Changing a nanobody against lipoate--protein ligase

The target is lipoate--protein ligase from an Altiarchaeota archaeon, or possibly one domain of it.

Target sequence: MELHEVDHKVPNGKLIRIKAALMGNSIQQITITGDFFLHPEERIVELERVLVGYEVDERKITSITNRILSGTTMVGISSNELTKAIMKLRSI

Starting nanobody, numbered sequentially rather than by an antibody scheme: DVQLVESGGGLVQPGGSLRLSCAASESILSLKYVAWYRQGPGEQRELVAVILGSGFTYYADSVKGRFTISRDNAKNMVYLLMSNLRPEDTAVYYCNRSSRGPWGQGTQVTVSS

None of these binders has been made or tested, so all structures and outcomes are predictions.

How do S to N at position 54 and R to L at position 100 rate as a pair of changes to the binder?

Prediction: Beneficial, most likely. The starting nanobody has no reliable placement on the target. In the mutant, N54 in CDR2 rests against target K14, and L100 in CDR3 against target E41 and E42. Neither change is tried alone, so neither can take the credit. This mutant becomes the running best.

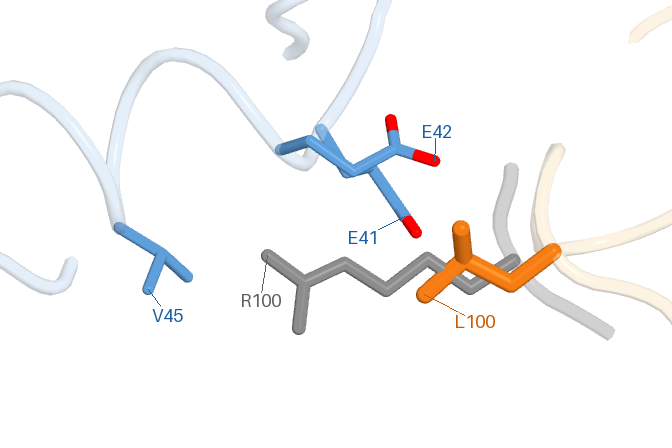
R to L at position 100 beside target E41 and E42, with the old side chain gray, the new one orange and target residues blue. In every panel, a dashed line is a polar contact in that particular model; the text counts only contacts that most of the models share.

Is Y to N at position 33, with S to L at position 99, an upgrade?

Prediction: No, a large downgrade. In the running best, Y33 in CDR1 lies against target F37, while S99 in CDR3 grazes target H39, P40 and E41. The mutant cannot be placed with confidence and is dropped. Losing the aromatic contact is one possible cause.

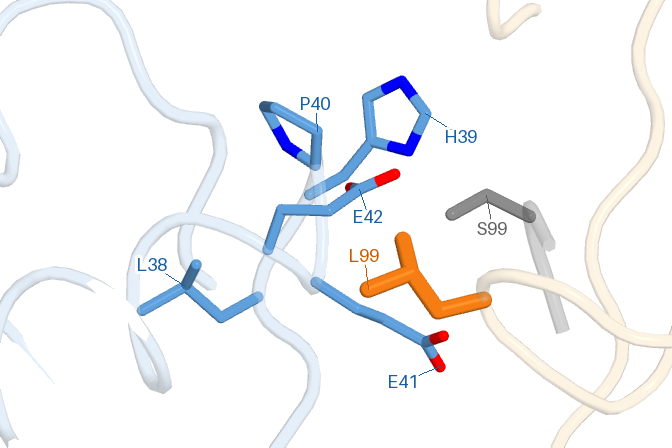
S to L at position 99, overlaid on the earlier pose near target H39, P40 and E41.

Is the binder worse than the running best after Y to G at position 58?

Prediction: No, it is expected to bind better. Y58 in CDR2 leans on target T73 and V75, whereas glycine only brushes V75. Binder K32 moves its hydrogen bond from the backbone of target G34 to that of F36, and binder L52 and N54 leave target K14. Removing the bulky ring may let the nanobody settle more comfortably. The change is kept.

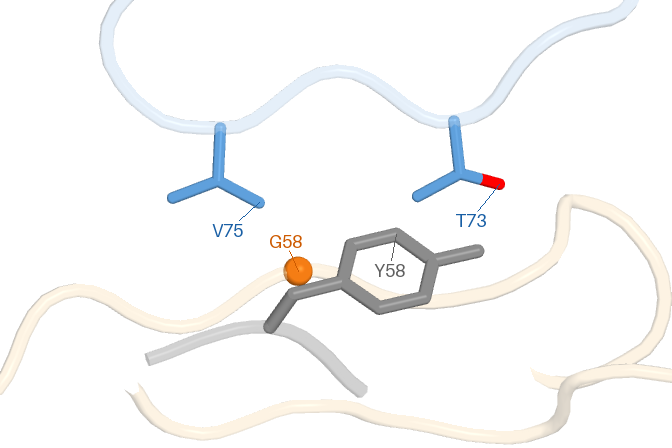
Y to G at position 58, with target T73 and V75.

Does the mutant with V to Q at position 50 lose affinity for the target?

Prediction: Yes, much of the predicted affinity is lost. V50 in CDR2 sits against target F37, and with glutamine no dependable pose emerges. A longer, polar side chain probably suits that hydrophobic ring poorly. Valine stays.

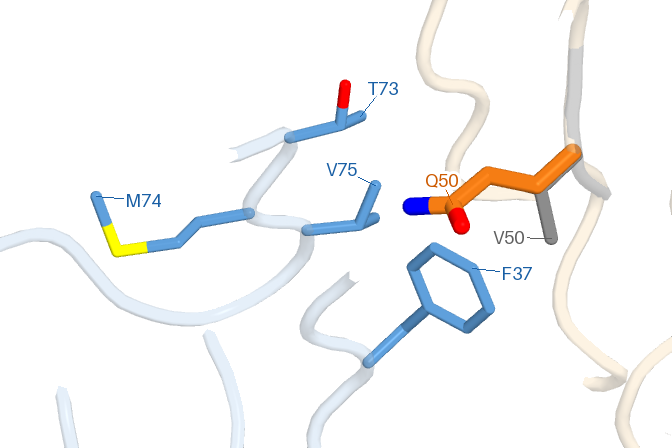
V to Q at position 50, overlaid on the earlier pose near target F37 and V75.

Could you tell me whether Y to N at position 33, with F to A at position 56, improves affinity?

Prediction: No, modelled affinity drops sharply. The binder gives up the Y33 ring on target F37 and the F56 ring that covers target N12, G13, V75 and G76. Either loss could explain why its placement becomes uncertain, and neither change is kept.

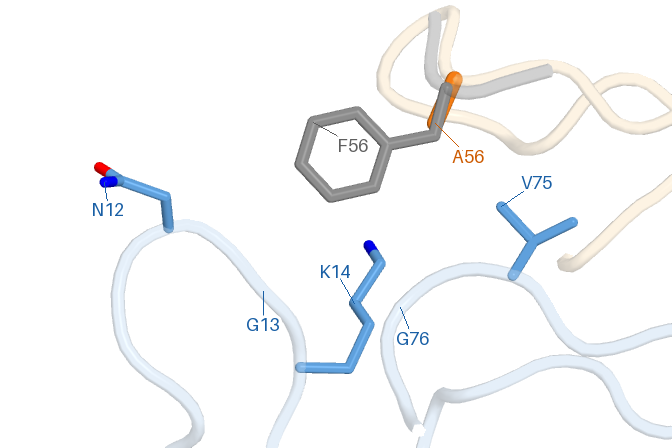
F to A at position 56, with target N12, G13, V75 and G76.

How does S to Q at position 99 rate as a change to binding?

Prediction: Beneficial, most likely. Serine only skims target H39 and E41. Glutamine fits against both and against F37, hydrogen bonding to H39 and to the backbone of target L38 and E41. Its longer reach and its amide, both donor and acceptor, probably engage groups that serine cannot. Binder Y37 also meets target H39, and binder K32 regains its bond to target G34. This is the new running best.

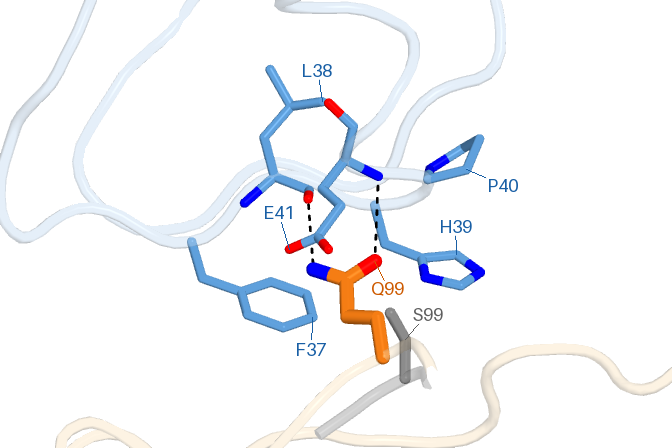
S to Q at position 99, with target F37, L38, H39 and E41.

Is L to Y at position 52, with Q to M at position 99, an upgrade?

Prediction: No, a steep downgrade. Binder L52 normally nestles against target F37 and V75, where tyrosine may be too large, and methionine cannot reproduce the amide hydrogen bonds of binder Q99. The mutant has no convincing pose and is set aside.

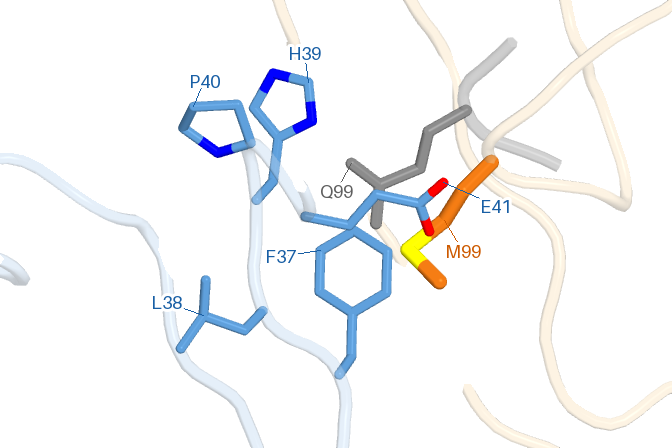
Q to M at position 99, overlaid on the earlier pose near target L38, H39 and E41.

Is the binder worse than the running best after F to L at position 56 and T to I at position 57?

Prediction: No, it is expected to bind about the same. Leucine holds on to target V75 but releases N12, G13 and G76, and binder position 57 hardly reaches V75 with either residue. Binder K32 loses its bond to target F36, apparently at little cost. The running best stands.

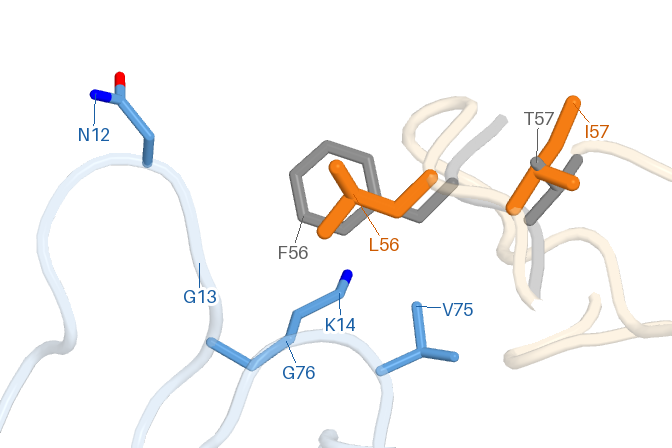
F to L at position 56 and T to I at position 57, with target G13 and V75.

Does the mutant with F to D at position 56 lose affinity?

Prediction: Yes, predicted affinity is lost. The ring's broad contact shrinks to a faint touch on target V75. A short, charged side chain is probably a poor partner for that nonpolar valine, and phenylalanine stays.

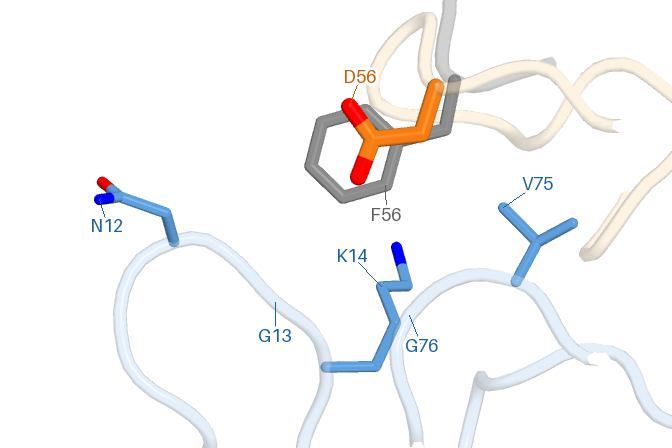
F to D at position 56, with target N12, G13 and V75.

Would you say that F to Y at position 56, with G to W at position 58, improves affinity?

Prediction: No, computed affinity drops a long way. Binder Y56 trades the ring's packing for a hydrogen bond to the backbone of target N12, and binder W58 lies on target T73 and V75. Binder K32, Y37 and L52 lose contact with target F36, H39 and F37, respectively. Renewed bulk at position 58 may displace the binder, though tyrosine could share the blame. Both changes are dropped.

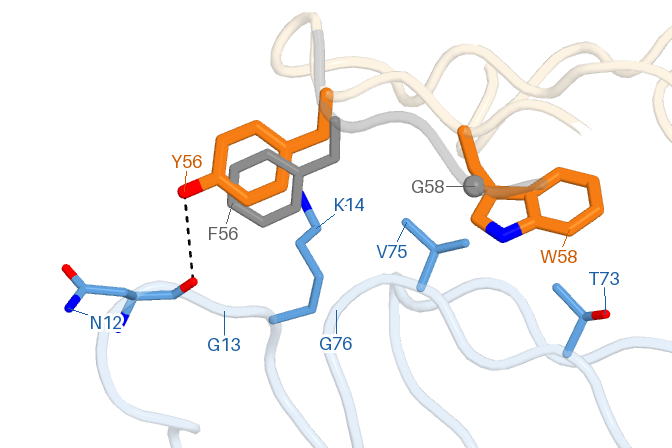
F to Y at position 56 and G to W at position 58, with target N12, T73 and V75.

How does F to L at position 56 rate on its own?

Prediction: Neutral, most likely. Leucine again retains only target V75, while binder N54 gains target K14 and binder Y37 leaves target H39. This suggests that a hydrophobic fit against V75 matters more than aromaticity. The running best keeps F56.

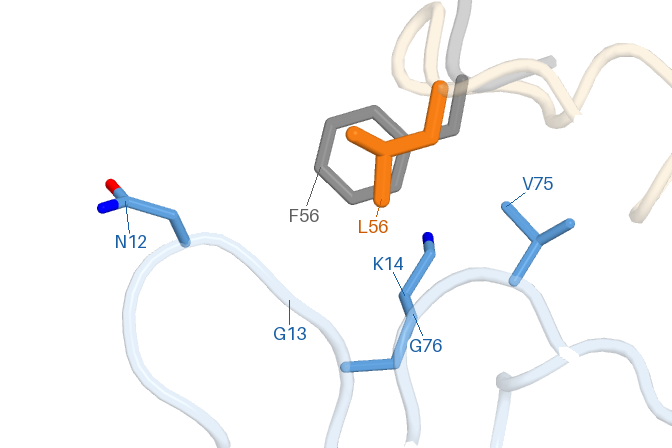
F to L at position 56, with target N12, G13 and V75.

Is Y to L at position 33 an upgrade?

Prediction: No, a large downgrade. Leucine still meets target F37, but neighboring binder K32 loses its hold on target G34, D35 and F36. The flat tyrosine ring may seat CDR1 in a way that hydrophobicity alone cannot. Tyrosine stays.

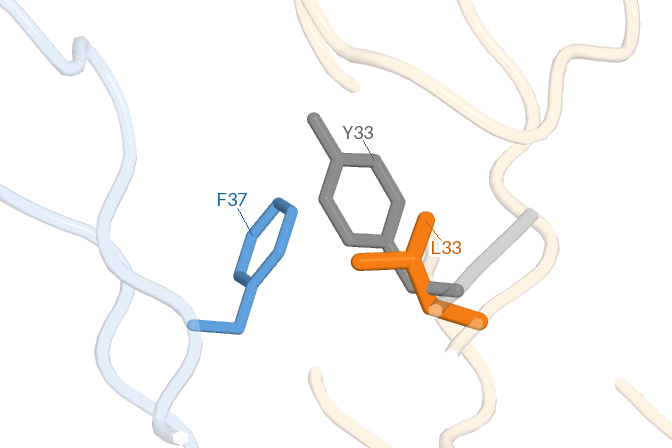
Y to L at position 33, with target F37.

Is the binder worse than the running best after G to N at position 53?

Prediction: No, it is modelled to bind about the same. Glycine has no lasting contact with the target, and asparagine just grazes target K14, probably too lightly to matter. The change is not adopted here.

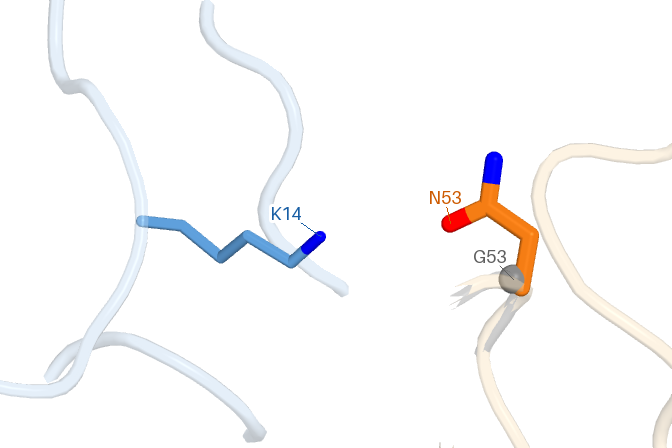
G to N at position 53, with target K14.

Does the mutant with F to I at position 56 lose affinity?

Prediction: Yes, computed affinity is lost. Isoleucine keeps target G13 and V75 but not N12 or G76. Binder V50 and N54 gain contact with target V75 and K14, while binder K32 and Y37 lose target F36 and H39. The contacts do not clearly explain why it fares worse than leucine, although branching next to the backbone may fit less well. The mutant is dropped.

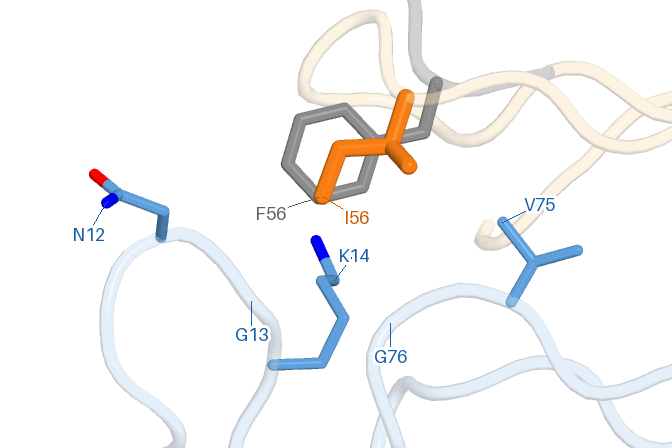
F to I at position 56, with target G13, V75 and G76.

Could you tell me whether F to Y at position 56, with G to R at position 58, improves affinity?

Prediction: No, expected affinity falls steeply. Binder Y56 bonds to the backbone of target N12 and still meets V75. Binder R58 stretches over target T73 and V75 and bonds to the M74 backbone, while binder K32 loses its bond to target F36. The new hydrogen bonds apparently cannot offset bulk or charge at position 58, a hydroxyl at 56, or both. Neither change is kept.

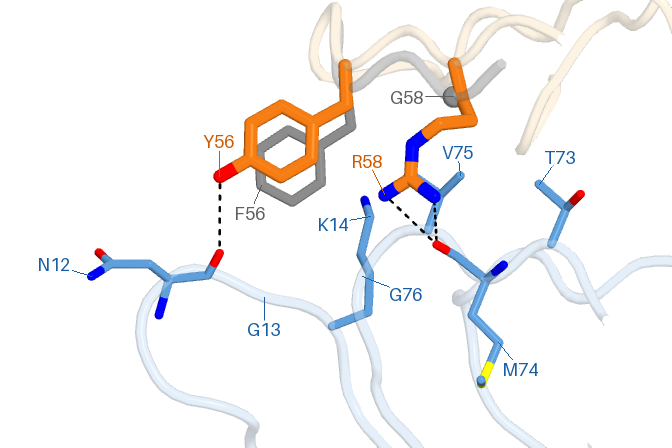
F to Y at position 56 and G to R at position 58, with target N12, M74 and V75.

How does L to F at position 52 rate as a change to binding?

Prediction: Very harmful, most likely. Phenylalanine keeps target F37 and V75 and adds K14, which binder F56 now touches too. Binder K32, however, loses its bonds to the backbone of target G34 and F36. The larger side chain may wedge the surfaces apart. Leucine stays.

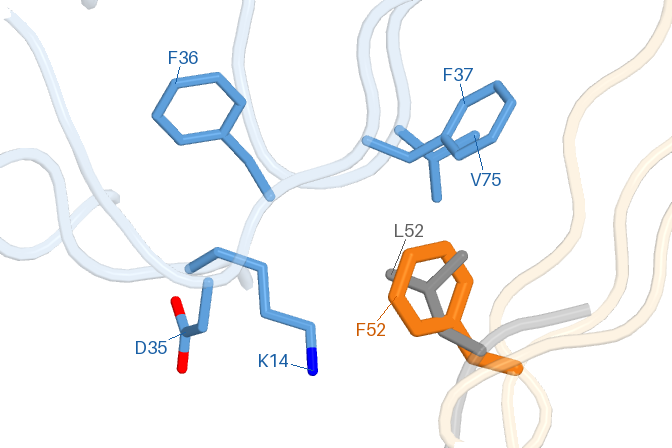
L to F at position 52, with target K14, F37 and V75.

Is L to V at position 52, with Q to K at position 99, an upgrade?

Prediction: No, a severe downgrade. Valine may be too short to bridge target F37 and V75. Lysine, despite nearby target E41, cannot both donate and accept hydrogen bonds as glutamine does. No trustworthy pose remains to separate these ideas, and the pair is discarded.

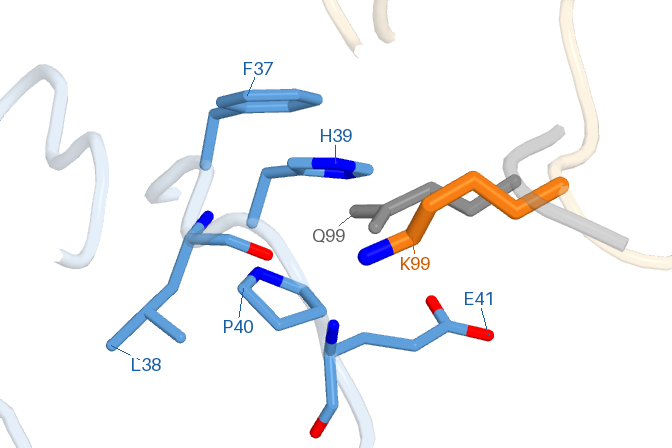
Q to K at position 99, overlaid on the earlier pose near target L38, H39 and E41.

Is the binder worse than the running best after L to K at position 52 and G to N at position 58?

Prediction: Yes, it is expected to bind far worse. Lysine would bring a charge to nonpolar target F37 and V75, and asparagine adds a side chain where glycine skims V75. Either could be why the mutant finds no settled placement. The running best is unchanged.

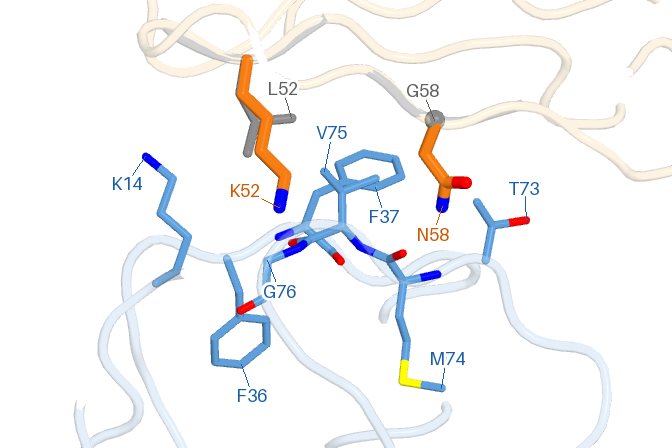
L to K at position 52 and G to N at position 58, overlaid on the earlier pose near target F37 and V75.

Does the mutant with K to I at position 32 and G to N at position 53 lose affinity?

Prediction: No, it gains predicted affinity. Binder I32 stays against target D35 without lysine's bonds to the G34 and F36 backbone. Binder N53 now hydrogen bonds to target K14, and binder N54 rests on the same residue, while binder Y37 leaves target H39. Since N53 alone is neutral, the gain presumably comes from I32 or from the combination. The K32 bonds appear dispensable, so their loss in earlier mutants may only signal a shifted fit. Both changes are kept.

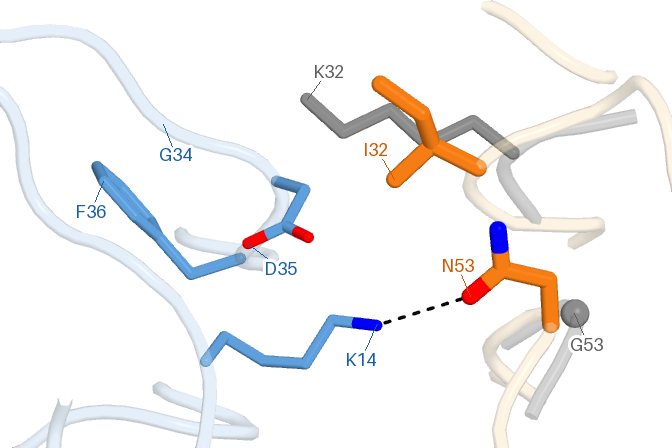
K to I at position 32 and G to N at position 53, with target K14, G34, D35 and F36.

This mutant is the overall best, with far better predicted binding than the start. It carries I32, N53, N54, G58, Q99 and L100.

Final sequence: DVQLVESGGGLVQPGGSLRLSCAASESILSLIYVAWYRQGPGEQRELVAVILNNGFTGYADSVKGRFTISRDNAKNMVYLLMSNLRPEDTAVYYCNRSQLGPWGQGTQVTVSS

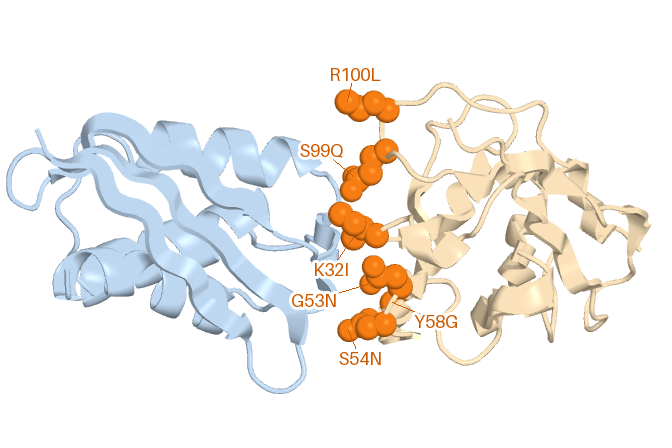
The whole final complex, with the target pale blue, the binder pale orange and side chains that differ from the start as orange spheres.

The predictions favor a binder that covers target F37 and V75 with closely fitted hydrophobic side chains. Binder Y33, V50, L52 and framework L47 gather around target F37, while binder L52 and F56 cover V75. Position 33 prefers tyrosine to leucine, and position 56 accepts phenylalanine or leucine. Beside this core, the predictions favor glycine at 58 and glutamine at 99, which bonds to target L38, H39 and E41. They also favor isoleucine at 32, against target D35, combined with asparagine at 53, facing target K14.

They disfavor glutamine at binder position 50, phenylalanine at 52, aspartate or isoleucine at 56, and probably bulk at 58. Every other replacement of binder L52 or Q99 also fares badly, though each comes paired with another change. Added contacts alone do not ensure better predicted binding, and the fit around target F37 and V75 appears to matter more.